User: Which surface of the target does this minibinder cover? The target is argininosuccinate lyase from Xanthomonadales, possibly just one domain of it.

Target sequence: MRTVLLALSLFALPAVSHAYSFTITNSSSSRITGVEVSEDGRSWGYFDIGRGIPAGTSTEVVWDSSTDDSGCEWQVRATFADESVSDPTSFDFCEEDLEIEFDD

Starting binder: MRIRTRFRRGGYDVEVTQRPLPAALVPRAERRRRRYREYEYEIRNRNDPNAPPYYYYPYGYGVASRTVRIIVAALQA

The two are predicted to dock like this:
């Protein structure tokens, strides 16, 4: 018997998780070559942005399904073709119609 | 670099503009602290272009979007 368990989990509220996707708009003068995301600022993953996001364009970025149970708040940094990197910035990816625009 | 974030919340179309502050604009007393304001956040309700924006000046890096959400919620009050 020892299971009292943890029946607690049966009554948990649904976990809040990020939306399926969001929009990045690159209003800078340099192509975005990498978009990284982190929950804790220490371990960073990459979004699949193919050949990158050309200057002056917008694209839909889709979360990997492995993150479906993760929370809403993530730090993001963008790397550009000129080798610059944006300061890590936290966003709430549970917001509706989220768009993040990088501008010089 | 400026970063603009747009989203919809509670009947508001919200735009947040994060601008880095030049060192010359940081008050002298704040420059002597270990941490000082590095960014200006301008928060606008896009549904009403005549509404005044709200300005927020966090200290340090990586101000969480949760702080911005608190400010946005205050705009709804």
């Amino acid at each position: 018997m020892r299971t009292v368990l943890l029946a607690l989990s049966l009554f948990a509220l649904p976990a809040v998780s990020h939306a399926y996707s969001f929009t990045i708009t690159n209003s800078s003068s340099s192509r975005i070559t990498g978009v990284e995301v982190s929950e804790d600022g220490r371990s960073w993953g990459y979004f699949d942005i193919g050949r990158g996001i050309p200057a002056g364009t917008s694209t839909e970025v889709v979360w990997d399904s492995s993150t479906d149970d993760s929370g809403c708040e993530w730090q993001v940094r963008a790397t550009f073709a000129d080798e610059s990197v944006s300061d890590p910035t936290s966003f709430d990816f549970c917001e509706e119609d989220l768009e993040i625009e990088f501008d010089d | 670099m400026r970063i603009r974030t747009r989203f919809r919340r509670g009947g508001y179309d919200v735009e947040v503009t994060q601008r880095p502050l030049p060192a010359a604009l940081v008050p002298r007393a704040e420059r002597r602290r270990r941490r000082y304001r590095e960014y200006e956040y301008e928060i606008r309700n896009r549904n009403d272009p005549n509404a005044p924006p709200y300005y927020y000046y966090p200290y340090g890096y990586g101000v969480a979007s949760r702080t911005v959400r608190i400010i946005v919620a205050a705009l709804q009050a």

Model: It covers an acidic strand edge and the loop before it, from the target's Glu95 to Asp103, and a neighbouring patch around Phe91 and Asp92. The binder's first strand pairs with that edge, while its helix lies by Asp92. All structures and shifts in binding described here are computed, not measured.

User: What happens if the binder's valine 72 changes to isoleucine?

Model: Predicted binding is essentially unchanged. Neither side chain at this helix position makes steady contact with the target, so the extra methyl group seems to have little to do. The starting design remains the running best.

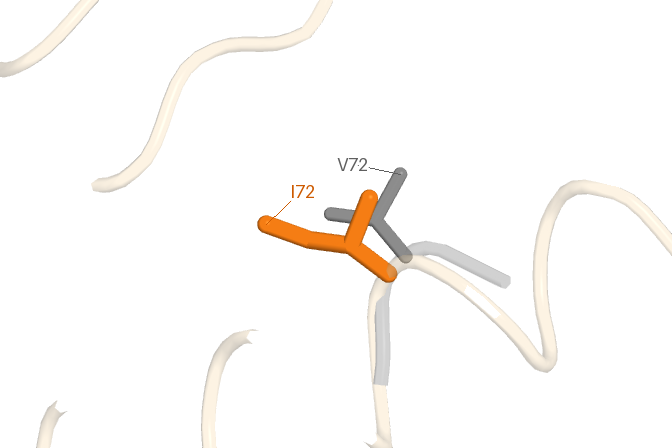
Valine 72 to isoleucine, old side chain gray and new orange, with no target residue (blue in other close-ups) near enough to draw. Only one of the repeated predictions is pictured each time, with dashes for its possible hydrogen bonds; only those that persist from model to model count as bonds in the text.

User: And arginine 34 to tyrosine with proline 58 to aspartate?

Model: Predicted affinity is higher, and this variant becomes the running best. Neither position, in a loop and the fourth strand respectively, steadily touches the target before or after. Elsewhere, the binder's Ile3 gains contact with the target's Thr89, Val63 meets Ser90, and Ser65 gains a hydrogen bond to Asp92, while Tyr39 loses one to Asp87. The benefit may be indirect, and neither change can be credited alone.

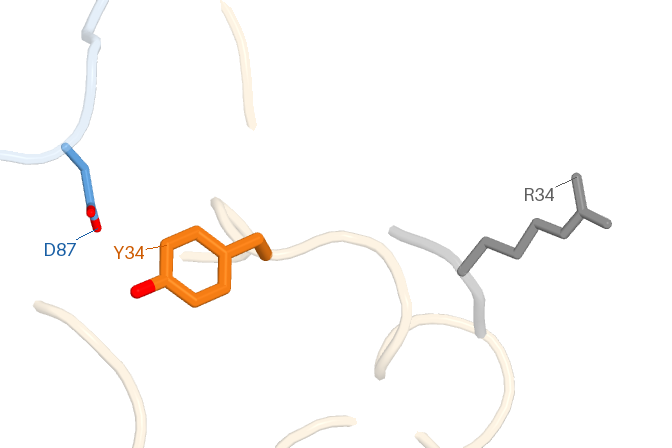
Arginine 34 to tyrosine near the target's Asp87, with the earlier binder overlaid on the new pose.

User: What about methionine 1 to arginine, arginine 2 to glutamine and arginine 6 to tyrosine?

Model: Predicted binding is greatly reduced, with no reliable placement of the binder. In the running best, Met1 rests against the target's Phe80 and Phe102, Arg2 forms a salt bridge with Asp103, and Arg6 bridges to Glu99 and Glu101. Losing hydrophobic contact and charge pairing together may undo the strand.

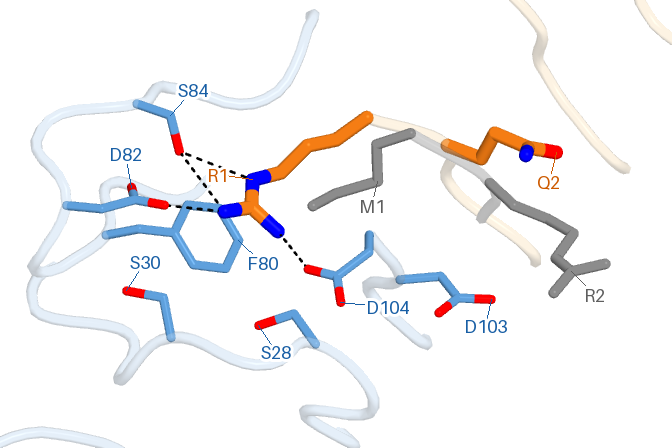
Methionine 1 to arginine and arginine 2 to glutamine, with target residues including Phe80, Asp103 and Asp104.

User: How does arginine 2 to phenylalanine do?

Model: It is predicted to be deleterious. Phe2 keeps the backbone hydrogen bond and contact with the target's Asp103, but not the salt bridge. The binder's Val63 and Ser65 also lose contacts with Ser90 and Asp92, so the ring may shift how the binder sits.

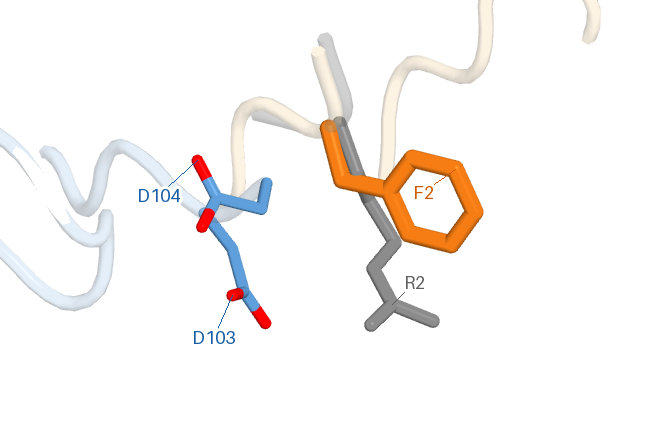
Arginine 2 to phenylalanine beside the target's Asp103 and Asp104.

User: Suppose arginines 2, 4 and 37 all change to tyrosine.

Model: That variant is predicted to bind far more weakly, and its docking becomes uncertain. The binder's Arg4 had formed salt bridges with Glu101 and Asp103, and Arg2 with Asp103, whereas Arg37 only grazed the target. Removing positive charge opposite the acidic edge is a likely cause.

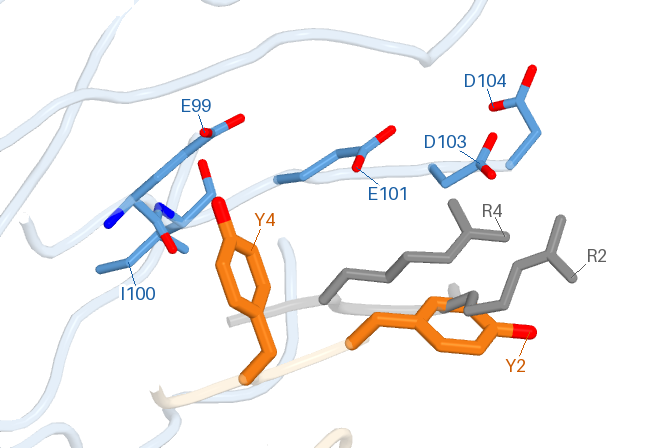
Arginines 4 and 2 to tyrosine near the target's Glu101 and Asp103, with the variant overlaid on the earlier pose.

User: What of tyrosine 34 to isoleucine, valine 63 to alanine and serine 65 to glutamate?

Model: Together they are predicted to diminish binding. Ile34 gains contact with the target's Pro88, but Ala63 loses valine's contacts with Glu73 and Ser90. Glu65 trades serine's hydrogen bond to Asp92 for one to the backbone of Phe91, and brings negative charge near Glu73. Repulsion and lost packing could both contribute.

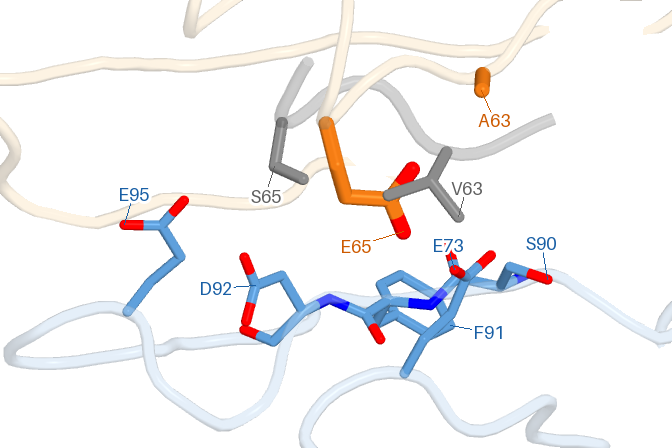
Serine 65 to glutamate and valine 63 to alanine near the target's Glu73, Ser90 and Asp92.

User: And isoleucine 3 to leucine, arginine 6 to lysine and phenylalanine 7 to tyrosine?

Model: Predicted affinity is much lower, and no dependable complex emerges. Ile3 had nestled against the target's Thr89, Phe91 and Phe102, Arg6 had paired with Glu99 and Glu101, and Phe7 had lain against Glu95 and Leu98. The changes are chemically mild, which suggests that exact shape matters somewhere along this strand.

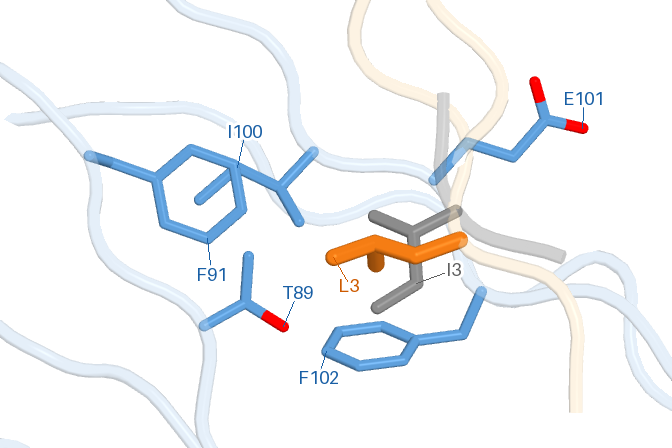
Isoleucine 3 to leucine by the target's Thr89, Phe91 and Phe102.

User: How about isoleucine 3 to tyrosine with arginine 8 to asparagine?

Model: The pair is predicted to be neutral, so the running best stands. Tyr3 keeps isoleucine's contacts and adds hydrogen bonds to the target's Ser86 and the backbone of Asp87. Asn8 keeps the backbone bond to Glu96 but loses the salt bridges to Glu96 and Asp97, although the binder's Arg46 now pairs with Asp97. Gains and losses may cancel, or both may be minor.

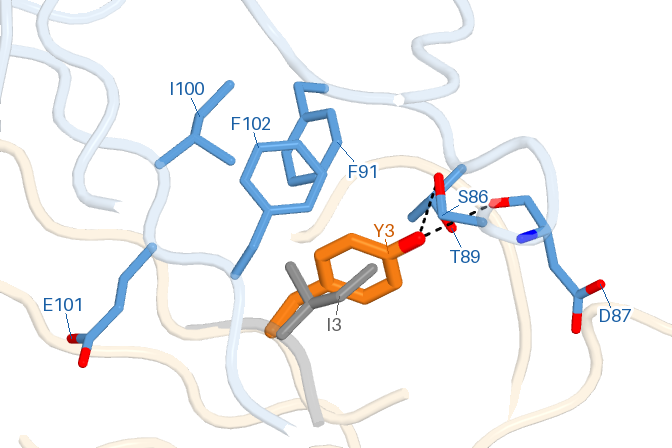
Isoleucine 3 to tyrosine with the target's Ser86, Asp87, Phe91 and Phe102.

User: What comes of phenylalanine 7 to asparagine, arginine 9 to histidine and arginine 35 to leucine?

Model: Predicted binding is sharply reduced, leaving the binder's position unresolved. Phe7 had covered the target's Glu95 and Leu98, Arg9 had formed a salt bridge with Glu95, and Arg35, in a loop, had hydrogen bonded to the backbone of Pro88. Small, polar asparagine is probably a poor partner for Leu98, though the changes cannot be separated.

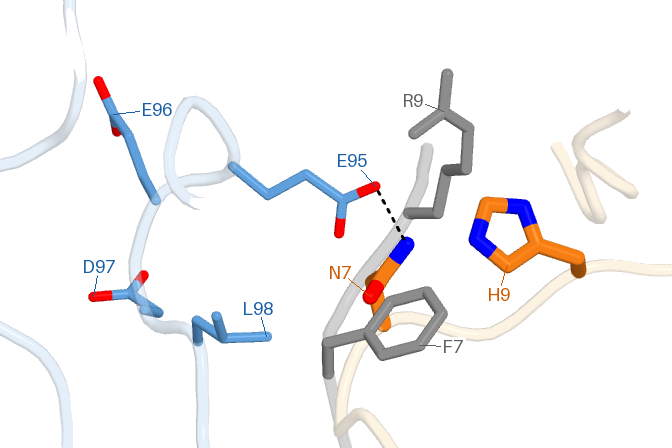
Phenylalanine 7 to asparagine and arginine 9 to histidine along the target's Glu95 to Leu98.

User: What does arginine 2 to isoleucine do?

Model: It is predicted to boost binding, giving a new running best. Like phenylalanine, Ile2 keeps the backbone bond and contact with the target's Asp103 without a salt bridge, so that bridge is dispensable. The contacts do not explain the gain. Isoleucine's branched side chain favors strand conformations and may steady the pairing.

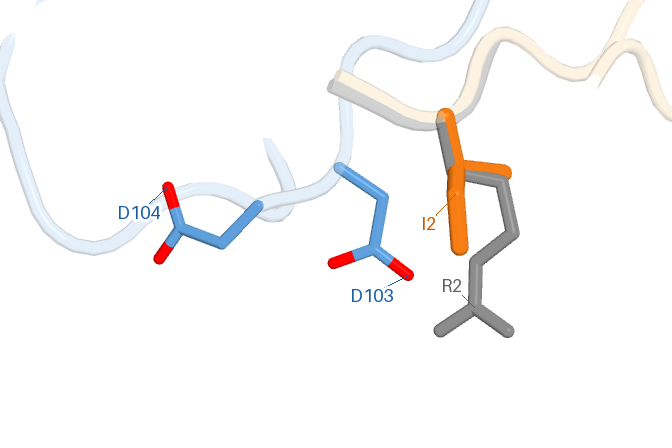
Arginine 2 to isoleucine beside the target's Asp103 and Asp104.

User: And arginines 4 and 9, both to asparagine?

Model: This variant is predicted to bind much more weakly, with no trustworthy pose. Asparagine cannot reproduce Arg4's salt bridges to the target's Glu101 and Asp103, or Arg9's to Glu95. It is also a poor strand former, which may add to the cost.

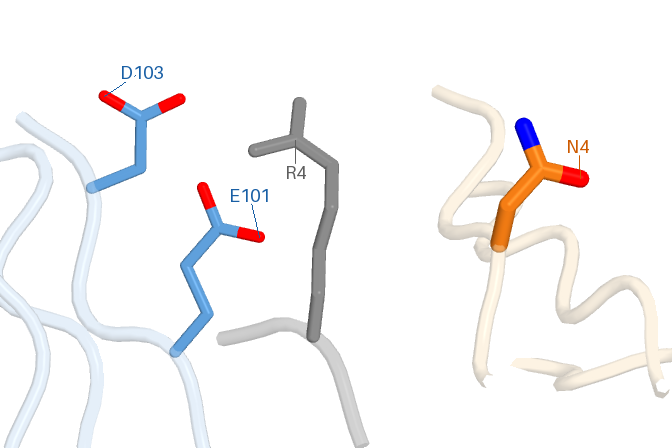
Arginine 4 to asparagine near the target's Glu101 and Asp103, with the variant overlaid on the earlier pose.

User: What about tyrosine 39 to arginine?

Model: It is predicted to be strongly deleterious. Tyr39, in the third strand, had no steady target contact, whereas Arg39 forms a salt bridge with Asp87 and hydrogen bonds to Thr89 and the backbone of Pro88. Meanwhile the binder's Ile3 loses contact with Thr89, Arg35 its packing against Pro88, and Arg8 its bridge to Glu96. The new bonds may come at the price of a poorer overall fit.

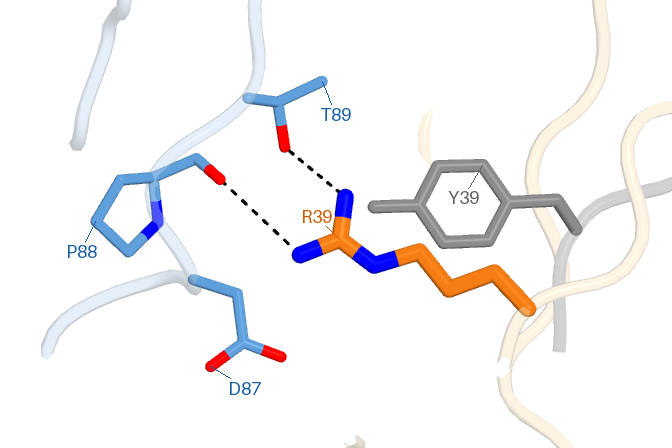
Tyrosine 39 to arginine by the target's Asp87, Pro88 and Thr89, with the earlier binder overlaid on the new pose.

User: How do isoleucine 3 to leucine, arginine 6 to methionine and arginine 69 to leucine fare?

Model: Predicted affinity is far lower. Leu3 touches the same target residues as isoleucine. Met6 keeps the backbone bond to Glu99 but loses the salt bridges to Glu99 and Glu101, and Leu69, on the helix, loses the one to Asp92. The binder's Arg8 also loses its bridges, making reduced charge pairing a plausible explanation.

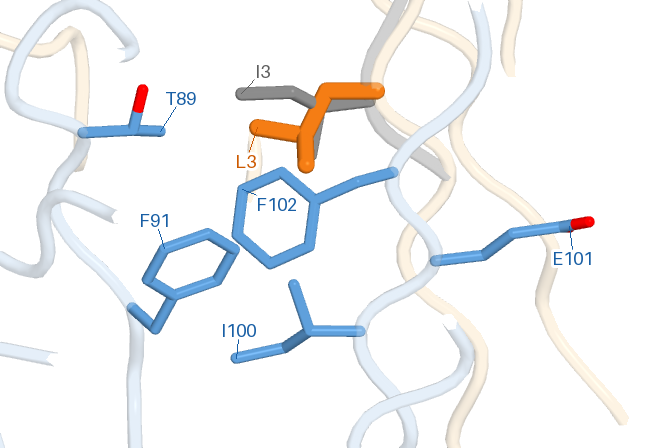
Isoleucine 3 to leucine among the target's Thr89, Phe91 and Phe102.

User: And arginine 9 to tyrosine, tyrosine 34 to threonine and arginine 35 to asparagine?

Model: Predicted binding is improved, and the running best takes on all three. Tyr9 only brushes the target's Glu95, giving up the salt bridge, and Thr34 loses tyrosine's contact with Pro88. Asn35 keeps the hydrogen bond to Pro88's backbone but drops one to Gln75. These thinner contacts do not account for the gain, though they suggest that neither arginine is essential.

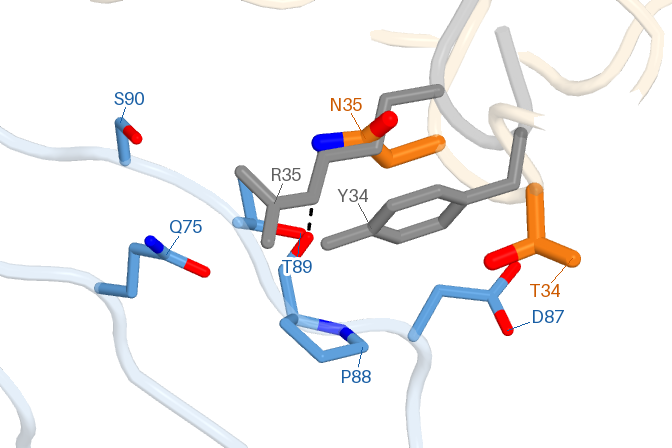
Arginine 35 to asparagine and tyrosine 34 to threonine near the target's Gln75, Asp87 and Pro88.

User: What about isoleucine 2 to histidine, arginine 6 to alanine and arginine 69 to lysine?

Model: The combination is predicted to diminish binding. His2 and Ala6 retain only their backbone bonds, to the target's Asp103 and Glu99, so Arg6's salt bridges are gone. Lys69 scarcely reaches Asp92 and Glu95, where arginine formed salt bridges. Backbone pairing seems to need side-chain support.

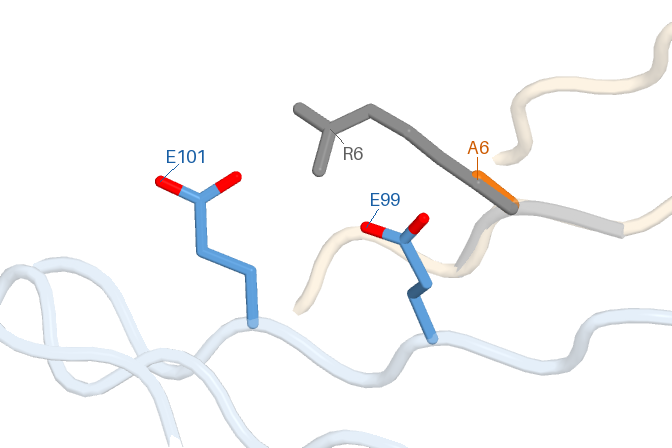
Arginine 6 to alanine opposite the target's Glu99 and Glu101.

User: And phenylalanine 7 to isoleucine with glycine 62 to serine?

Model: Predicted binding is greatly reduced. Ile7 makes only faint contact with the target's Glu95 and Leu98, while loop position 62 merely skims Ser90 either way. The binder's Ile3 also leaves Thr89 and Phe91, and Arg8 loses its backbone bond to Glu96. The ring may anchor the strand, although losing glycine's flexibility could matter too.

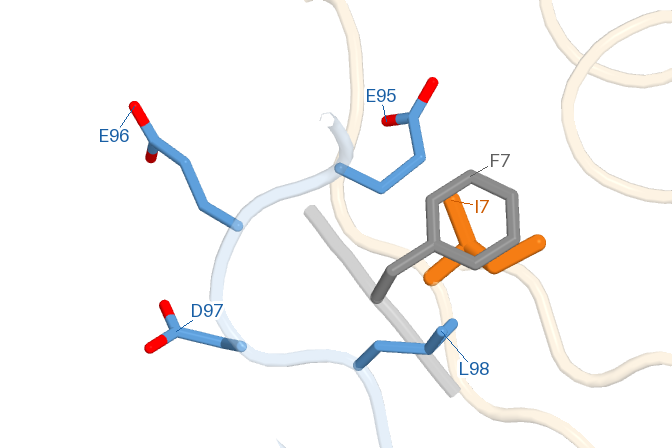
Phenylalanine 7 to isoleucine near the target's Glu95 and Leu98.

User: What if arginine 6 and valine 63 both change to lysine?

Model: The variant is predicted to bind more weakly. Lys6 keeps the backbone bond but forms no salt bridge with the target's Glu99 or Glu101, perhaps lacking arginine's reach and broad charged tip. Lys63 loses valine's contacts with Glu73, Ser90, Phe91 and Asp92. Positive charge alone does not appear to suffice.

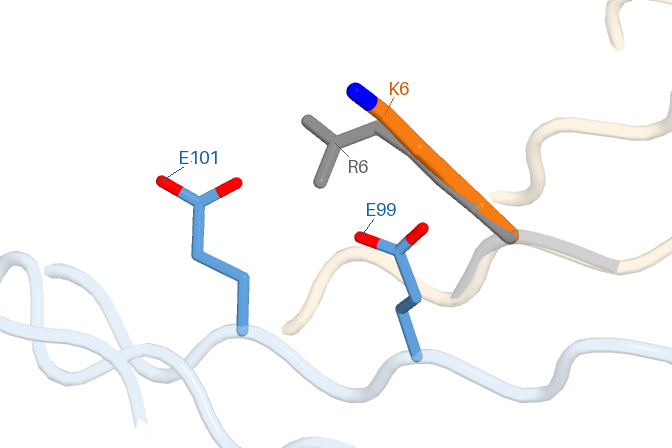
Arginine 6 to lysine opposite the target's Glu99 and Glu101.

User: And arginine 8 to glutamine?

Model: Predicted affinity is about the same, and the change is not kept. Gln8 loses the salt bridge to the target's Asp97 but still lies against it and keeps the backbone bond to Glu96. As with asparagine, the charge here seems optional.

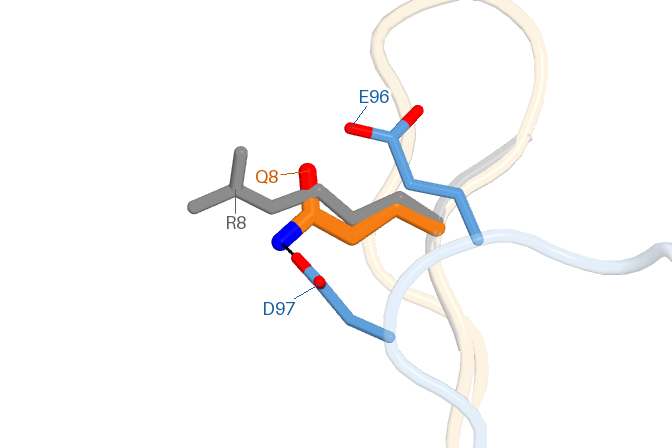
Arginine 8 to glutamine beside the target's Glu96 and Asp97.

User: Which design is best overall, and what does this target want?

Model: The best carries Ile2, Tyr9, Thr34, Asn35 and Asp58. It is predicted to bind far more tightly than the start, with a confidently modelled interface.

Final binder: MIIRTRFRYGGYDVEVTQRPLPAALVPRAERRRTNYREYEYEIRNRNDPNAPPYYYYDYGYGVASRTVRIIVAALQA

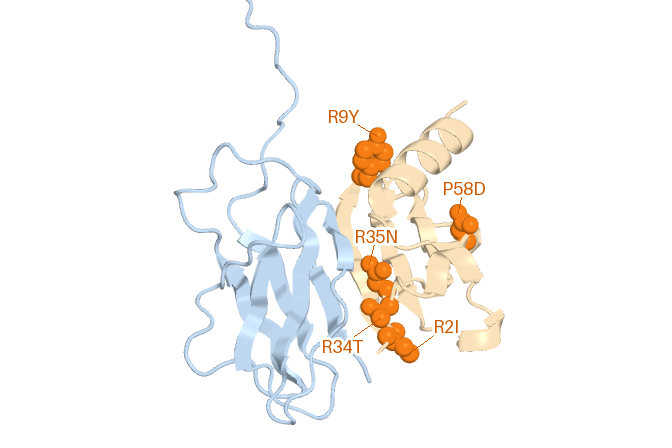
The whole final complex, target pale blue and binder pale orange, with side chains that differ from the start as orange spheres.

The predictions favor a strand whose positions 2, 4, 6 and 8 pair by backbone with the target's Asp103, Glu101, Glu99 and Glu96. They favor arginine at 4 and 6, isoleucine over arginine or phenylalanine at 2, and tolerate glutamine at 8. On the hydrophobic side, the binder's Met1 meets Phe80 and Phe102, Ile3 meets Phe91 and Phe102, and Phe7 covers Leu98. Around the target's Asp92, they favor compact Val63, hydrogen-bonding Ser65 and positively charged Arg69. Apart from positions 2 and 8, these preferences rest on combined changes.

They argue against replacing Arg4, Arg6 or Phe7, placing an acid near the target's Glu73, or putting arginine at binder position 39, where an extra salt bridge accompanies much weaker predicted binding.